User: How does this starting minibinder sit on its target, YxjI from Ligilactobacillus?

Target: MIQIRKLYTRRDMFEIGTQLTFRDSDKKIIYFLSGHLGGHQGRIDLFDIQGKLLAEARQKSLGFFPKFIFLEDGHYAGSLRRYYGINHDMLFVKKLNWFIFGNLFTFNYKVFKGRDCIMKIHEVTLPDGGNYLEFEISHKEYEPLCLCIASILDYWAKMRNPSRSKQTELNNNLNVNYS

Binder: EEYTPEEEFILEFMDLFVDYVQKTNDDDDDDDFSEEEDQKLQSKVSKFDKALDNGGNISSLEFLFSQ

Expert: Nothing here has been made or tested, so all structures and binding effects are predictions. The binder's first helix lays Ile10, Leu11, Met14 and Phe17 across target strands bearing Phe92, Phe99, Phe101 and Phe112, while nearby acids pair with target Lys110 and Arg115. An acidic loop meets target Lys67, Arg81 and Lys94. The second helix covers target Tyr83 and Met90 and the loop between them.

User: What comes of changing binder aspartate 28 to proline, and aspartates 31, 38 and 49 to glutamate?

Expert: The modelled interface improves, making this the running best. Glu49 keeps the hydrogen bonds to the backbone of target Ile86, Asn87 and His88, and also reaches target Met90. Glu38 gains a salt bridge to target Arg81, Glu31 lies against target Ile69 and Tyr76, and Pro28 stays peripheral. Longer acids may fit better, though no change is isolated.

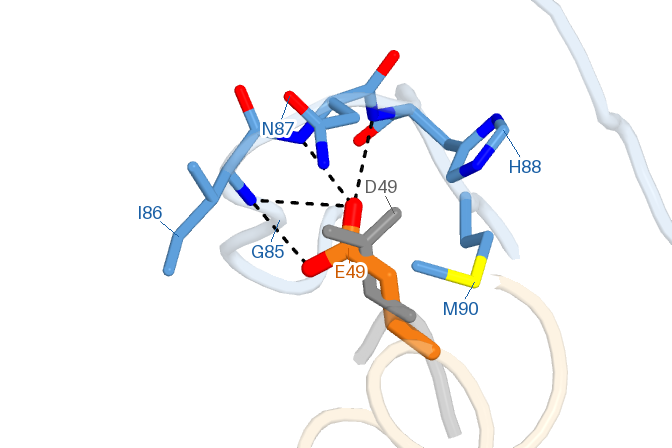
Aspartate 49 to glutamate beside target Ile86, Asn87 and His88, with the old side chain gray, the new orange and target residues blue. Only one of the repeated predictions is pictured each time, with dashes for its possible hydrogen bonds; the description keeps to bonds found in a majority of the models.

User: And proline 28 to phenylalanine, phenylalanine 33 to histidine and valine 45 to leucine?

Expert: Predicted binding is essentially unchanged, so the running best stays. Leu45 extends to target Phe99, while His33 hydrogen-bonds to target Lys94 but gives up target Arg81 and Phe92. Phe28 finds no lasting partner. Gains and losses may cancel.

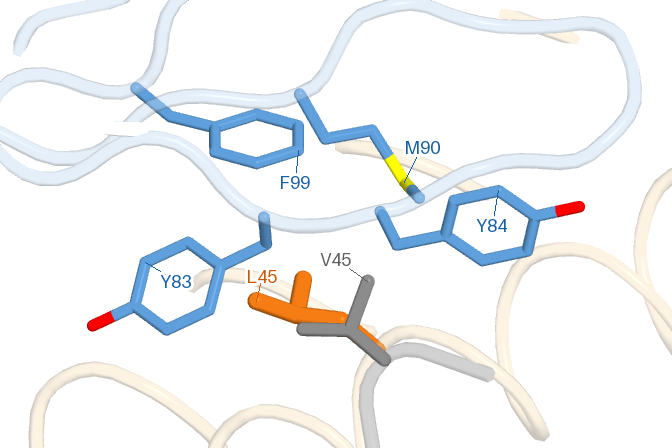
Valine 45 to leucine, with target Tyr83, Met90 and Phe99.

User: What about phenylalanine 17 to glutamate with glutamate 49 to aspartate?

Expert: This variant underperforms badly in silico and is dropped. It cannot be placed reliably on the target. Since the starting binder accommodates Asp49, the likelier cause is putting a charge where Phe17 meets target Tyr83, Phe92 and Phe99.

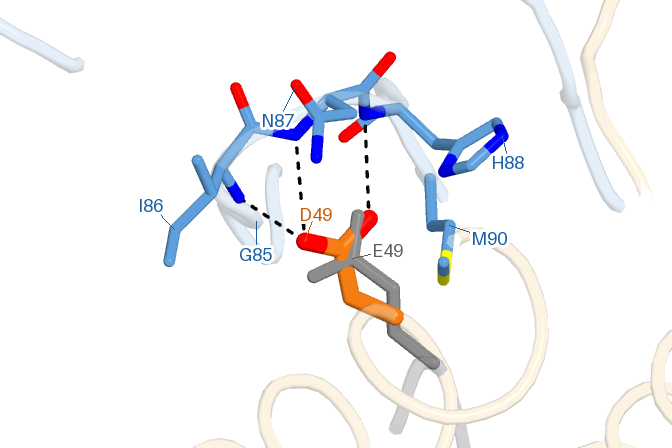
Glutamate 49 to aspartate, with target Gly85 through His88 and Met90.

User: Isoleucine 10 to methionine, glutamate 12 to asparagine and phenylalanine 48 to aspartate?

Expert: Together they are predicted to weaken binding greatly and are discarded. The new contacts are uncertain. Previously, Ile10 meets target Phe101, Glu12 pairs with target Arg115, and Phe48 covers target Met90, a greasy site that probably suits aspartate poorly.

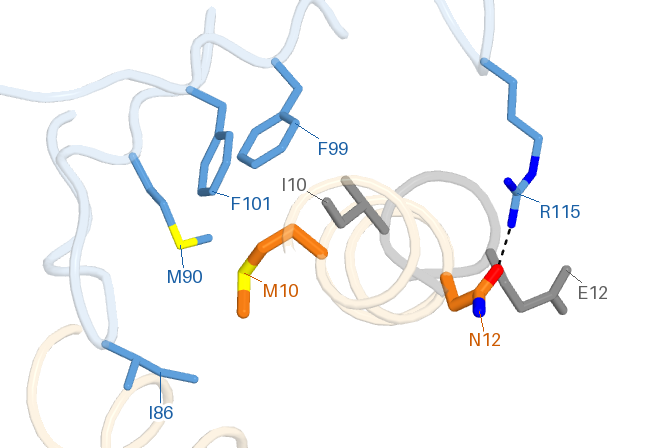
Isoleucine 10 to methionine and glutamate 12 to asparagine, with target Phe99, Phe101 and Arg115.

User: How do glutamine 22 to leucine and glutamate 31 to histidine fare?

Expert: The modelled interface holds about level, and neither is kept. Either residue 22 only grazes target Asn97. His31 retains target Tyr76 and Ser79 but loses Ile69 and Arg81 there, suggesting some latitude at this position.

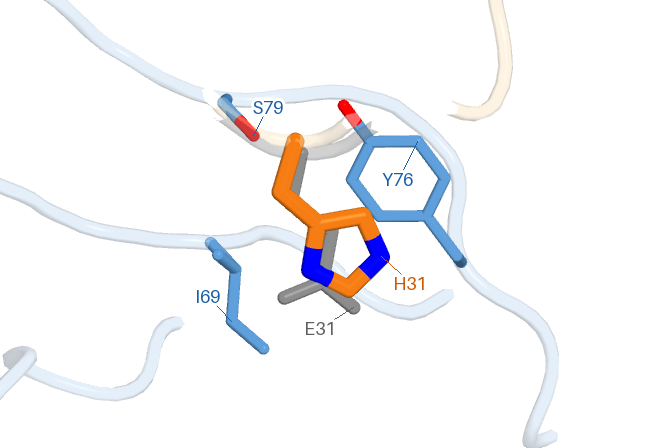
Glutamate 31 to histidine, with target Ile69, Tyr76 and Ser79.

User: What of isoleucine 10 to methionine, phenylalanine 17 to arginine and glutamate 49 to lysine?

Expert: The modelled interface deteriorates sharply, so the running best stands. Lys49 touches target Ile86 but loses the hydrogen bonds to that loop, plausibly because backbone amides need an acceptor, which lysine's side chain lacks. Arg17 hydrogen-bonds to target Tyr83 but brings charge among aromatic rings and leaves target Phe99, which Met10 picks up.

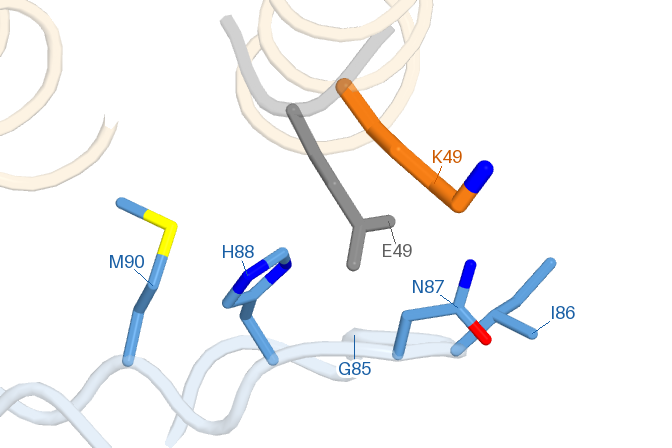
Glutamate 49 to lysine, with target Ile86, Asn87 and His88.

User: And glutamate 8 to leucine with phenylalanine 17 to tyrosine?

Expert: It roughly ties in silico and is not adopted. Tyr17 loses target Phe99 but stays against target Phe92 and Tyr83, hydrogen-bonding to the latter, so another aromatic ring seems acceptable. Leu8 forfeits a salt bridge to target Arg115 that appears dispensable.

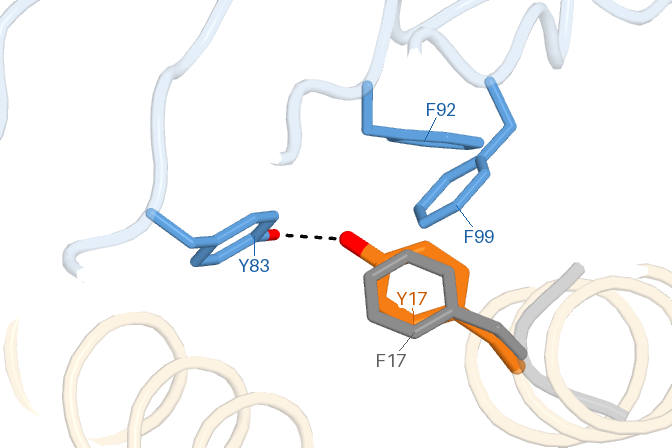
Phenylalanine 17 to tyrosine, with target Tyr83, Phe92 and Phe99.

User: Leucine 11 to glutamate, aspartate 15 to glutamate and valine 21 to methionine?

Expert: This set is predicted to weaken binding and is left behind. Glu11 and Glu15 both pair with target Arg115, while binder Glu8 stops doing so. Met21 keeps contact with target Phe92, but binder Phe33 loses it. Another acid may crowd the arginine and sit poorly against target Phe112.

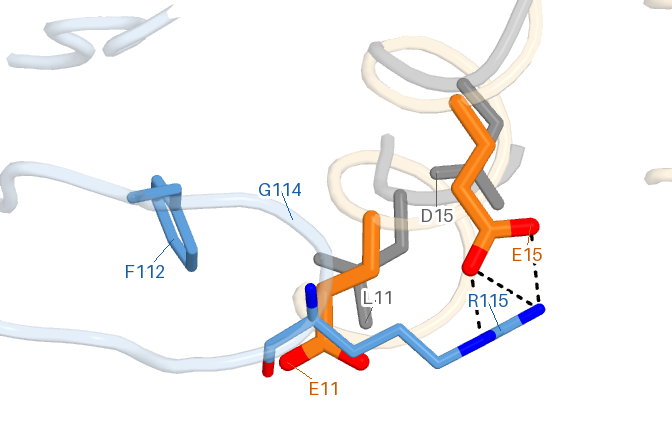
Leucine 11 to glutamate and aspartate 15 to glutamate, with target Phe112 and Arg115.

User: What about leucine 11 to valine and valine 21 to isoleucine?

Expert: The pair outperforms in silico and becomes the running best. Val11 still meets target Phe112 and Arg115, and Ile21 still meets target Phe92. Elsewhere, binder Tyr3 gains a hydrogen bond to the backbone of target Cys117, while binder Phe17 loses target Tyr83 and Phe99. The helix may settle differently, but the contacts offer no clear explanation.

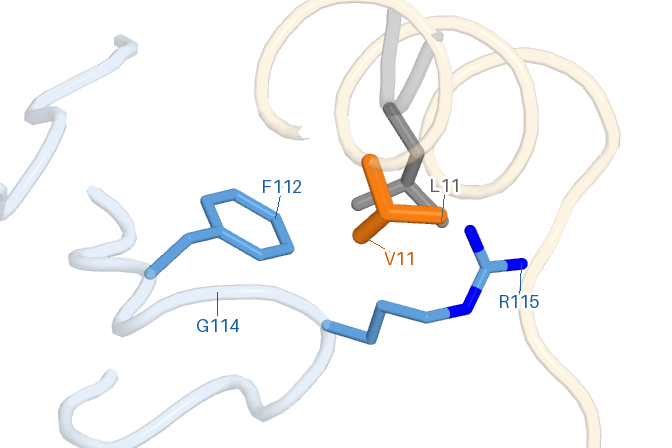
Leucine 11 to valine, with target Phe112, Gly114 and Arg115.

User: And isoleucine 10 to valine with aspartate 30 to glycine?

Expert: Expected binding hardly shifts, and neither carries forward. The smaller Val10 still reaches target Phe99, Phe101 and Phe112. Residue 30 bonds to target Lys94 through its backbone, which glycine can also do.

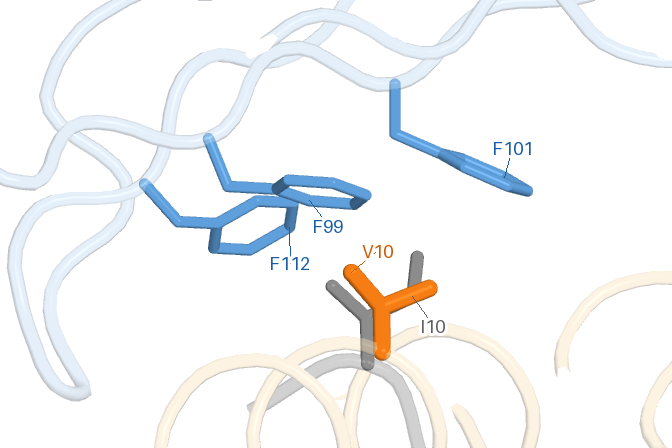
Isoleucine 10 to valine, with target Phe99, Phe101 and Phe112.

User: How about glutamate 8 to serine, phenylalanine 17 to alanine, glutamine 22 to glutamate and valine 45 to lysine?

Expert: The variant underperforms by a wide margin in silico and is rejected. No dependable placement emerges. Ala17 removes the ring that meets target Phe92, and Lys45 puts charge where valine rests on target Tyr83 and Met90. Either could be responsible.

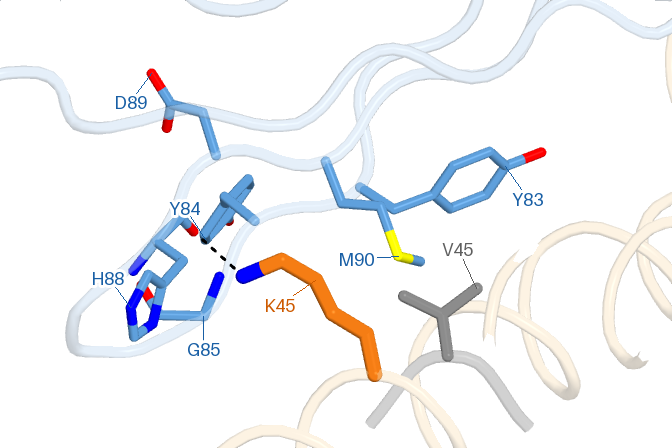
Valine 45 to lysine, with target Tyr83, His88 and Met90.

User: Glutamate 7 to glutamine and glutamate 31 to aspartate?

Expert: The modelled interface deteriorates, so both glutamates stay. Gln7 loses the salt bridge to target Lys110. Asp31 gains bridges to target Lys60 and Lys67, but binder Phe33 slips off target Phe92. The new charge pairs apparently do not repay the losses.

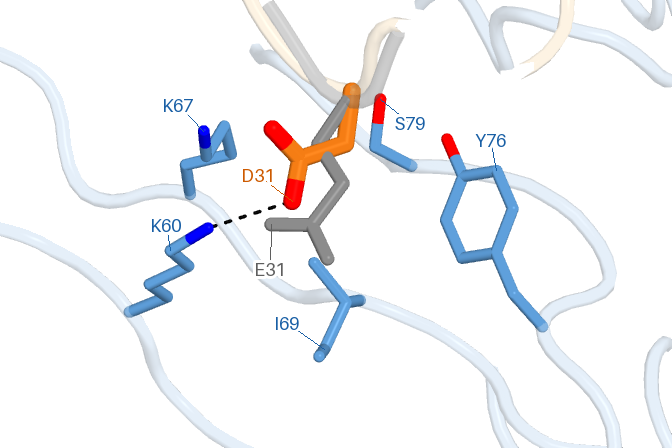
Glutamate 31 to aspartate, with target Lys60, Lys67, Ile69 and Tyr76.

User: What follows from phenylalanine 33 to histidine, serine 46 to valine, phenylalanine 48 to leucine and aspartate 53 to arginine?

Expert: They are predicted to weaken binding severely, and none is retained. Val46 gains target Ile86, but Leu48 loses target Met90, Phe99 and Phe101, Arg53 loses hydrogen bonds to target Asn87 and His88, and His33 disengages. An earlier variant tolerates His33, so suspicion falls more on positions 48 and 53.

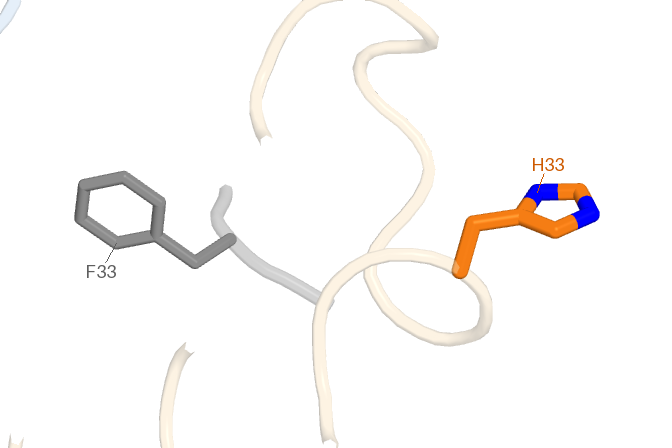
Phenylalanine 33 to histidine, with the old binder overlaid on the new pose and no target residue near enough to draw.

User: And glutamate 8 to isoleucine, methionine 14 to isoleucine and lysine 47 to glutamine?

Expert: The modelled interface improves, giving a new running best. Ile14 keeps target Phe99 and trades target Phe92 for Phe112 and Gly114. Ile8 gives up the bridge to target Arg115, and neither it nor Gln47 holds a lasting contact. That points tentatively to the fit of the branched Ile14.

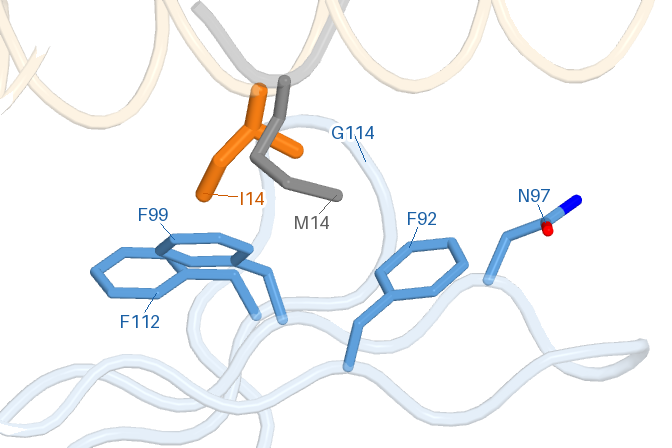
Methionine 14 to isoleucine, with target Phe92, Phe99, Phe112 and Gly114.

User: What about glutamate 1 to glutamine, isoleucine 10 to valine, asparagine 25 to aspartate and aspartate 30 to glycine?

Expert: The computed result is much the same, leaving the running best in place. Asp25 gains a salt bridge to target Lys94 while binder Asp29 loses one to target Lys95, perhaps an even exchange. Val10 keeps the same partners, Gly30 adds a backbone bond to target Tyr76, and Gln1 merely brushes target Asp116.

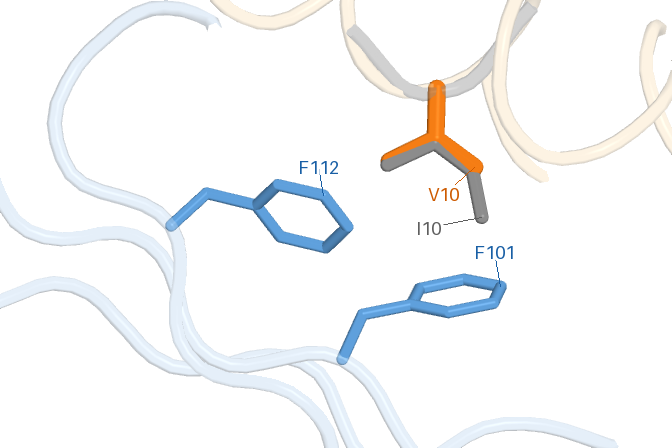
Isoleucine 10 to valine, with target Phe101 and Phe112.

User: Which design is best overall?

Expert: The one combining Pro28, Glu31, Glu38 and Glu49, then Val11 and Ile21, then Ile8, Ile14 and Gln47. It far outperforms the start in silico, with a confidently predicted interface.

Sequence: EEYTPEEIFIVEFIDLFVDYIQKTNDDPDDEDFSEEEEQKLQSKVSQFEKALDNGGNISSLEFLFSQ

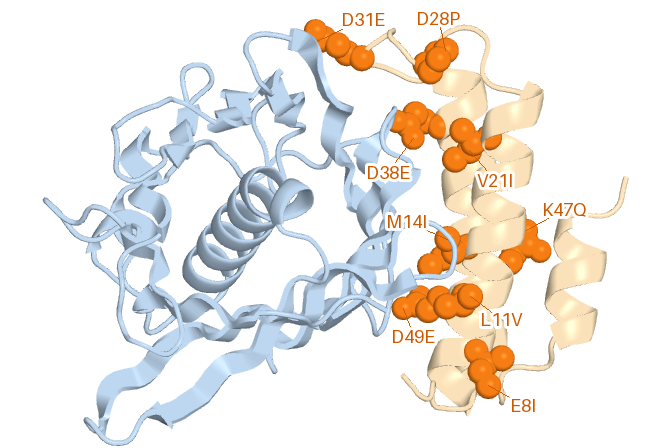
The final complex, with the target pale blue, the binder pale orange and side chains differing from the start as orange spheres.

User: What does this target want from a binder?

Expert: The predictions favor hydrophobic side chains at binder positions 10, 11, 14, 21 and 45, and aromatic rings at 17 and 48, covering the target's phenylalanines, Tyr83 and Met90. Around that core they favor binder acids: Glu49 and Asp53 at the target's Ile86 to His88 loop, Glu7 at target Lys110, Glu12 and Asp15 at target Arg115, and Glu38 at target Arg81.

They disfavor charge at binder positions 11, 17, 45 and 48, shrinking the rings at 17 or 48, basic residues at 49 or 53, and neutralizing Glu7. Because the changes come in groups, each preference remains an inference.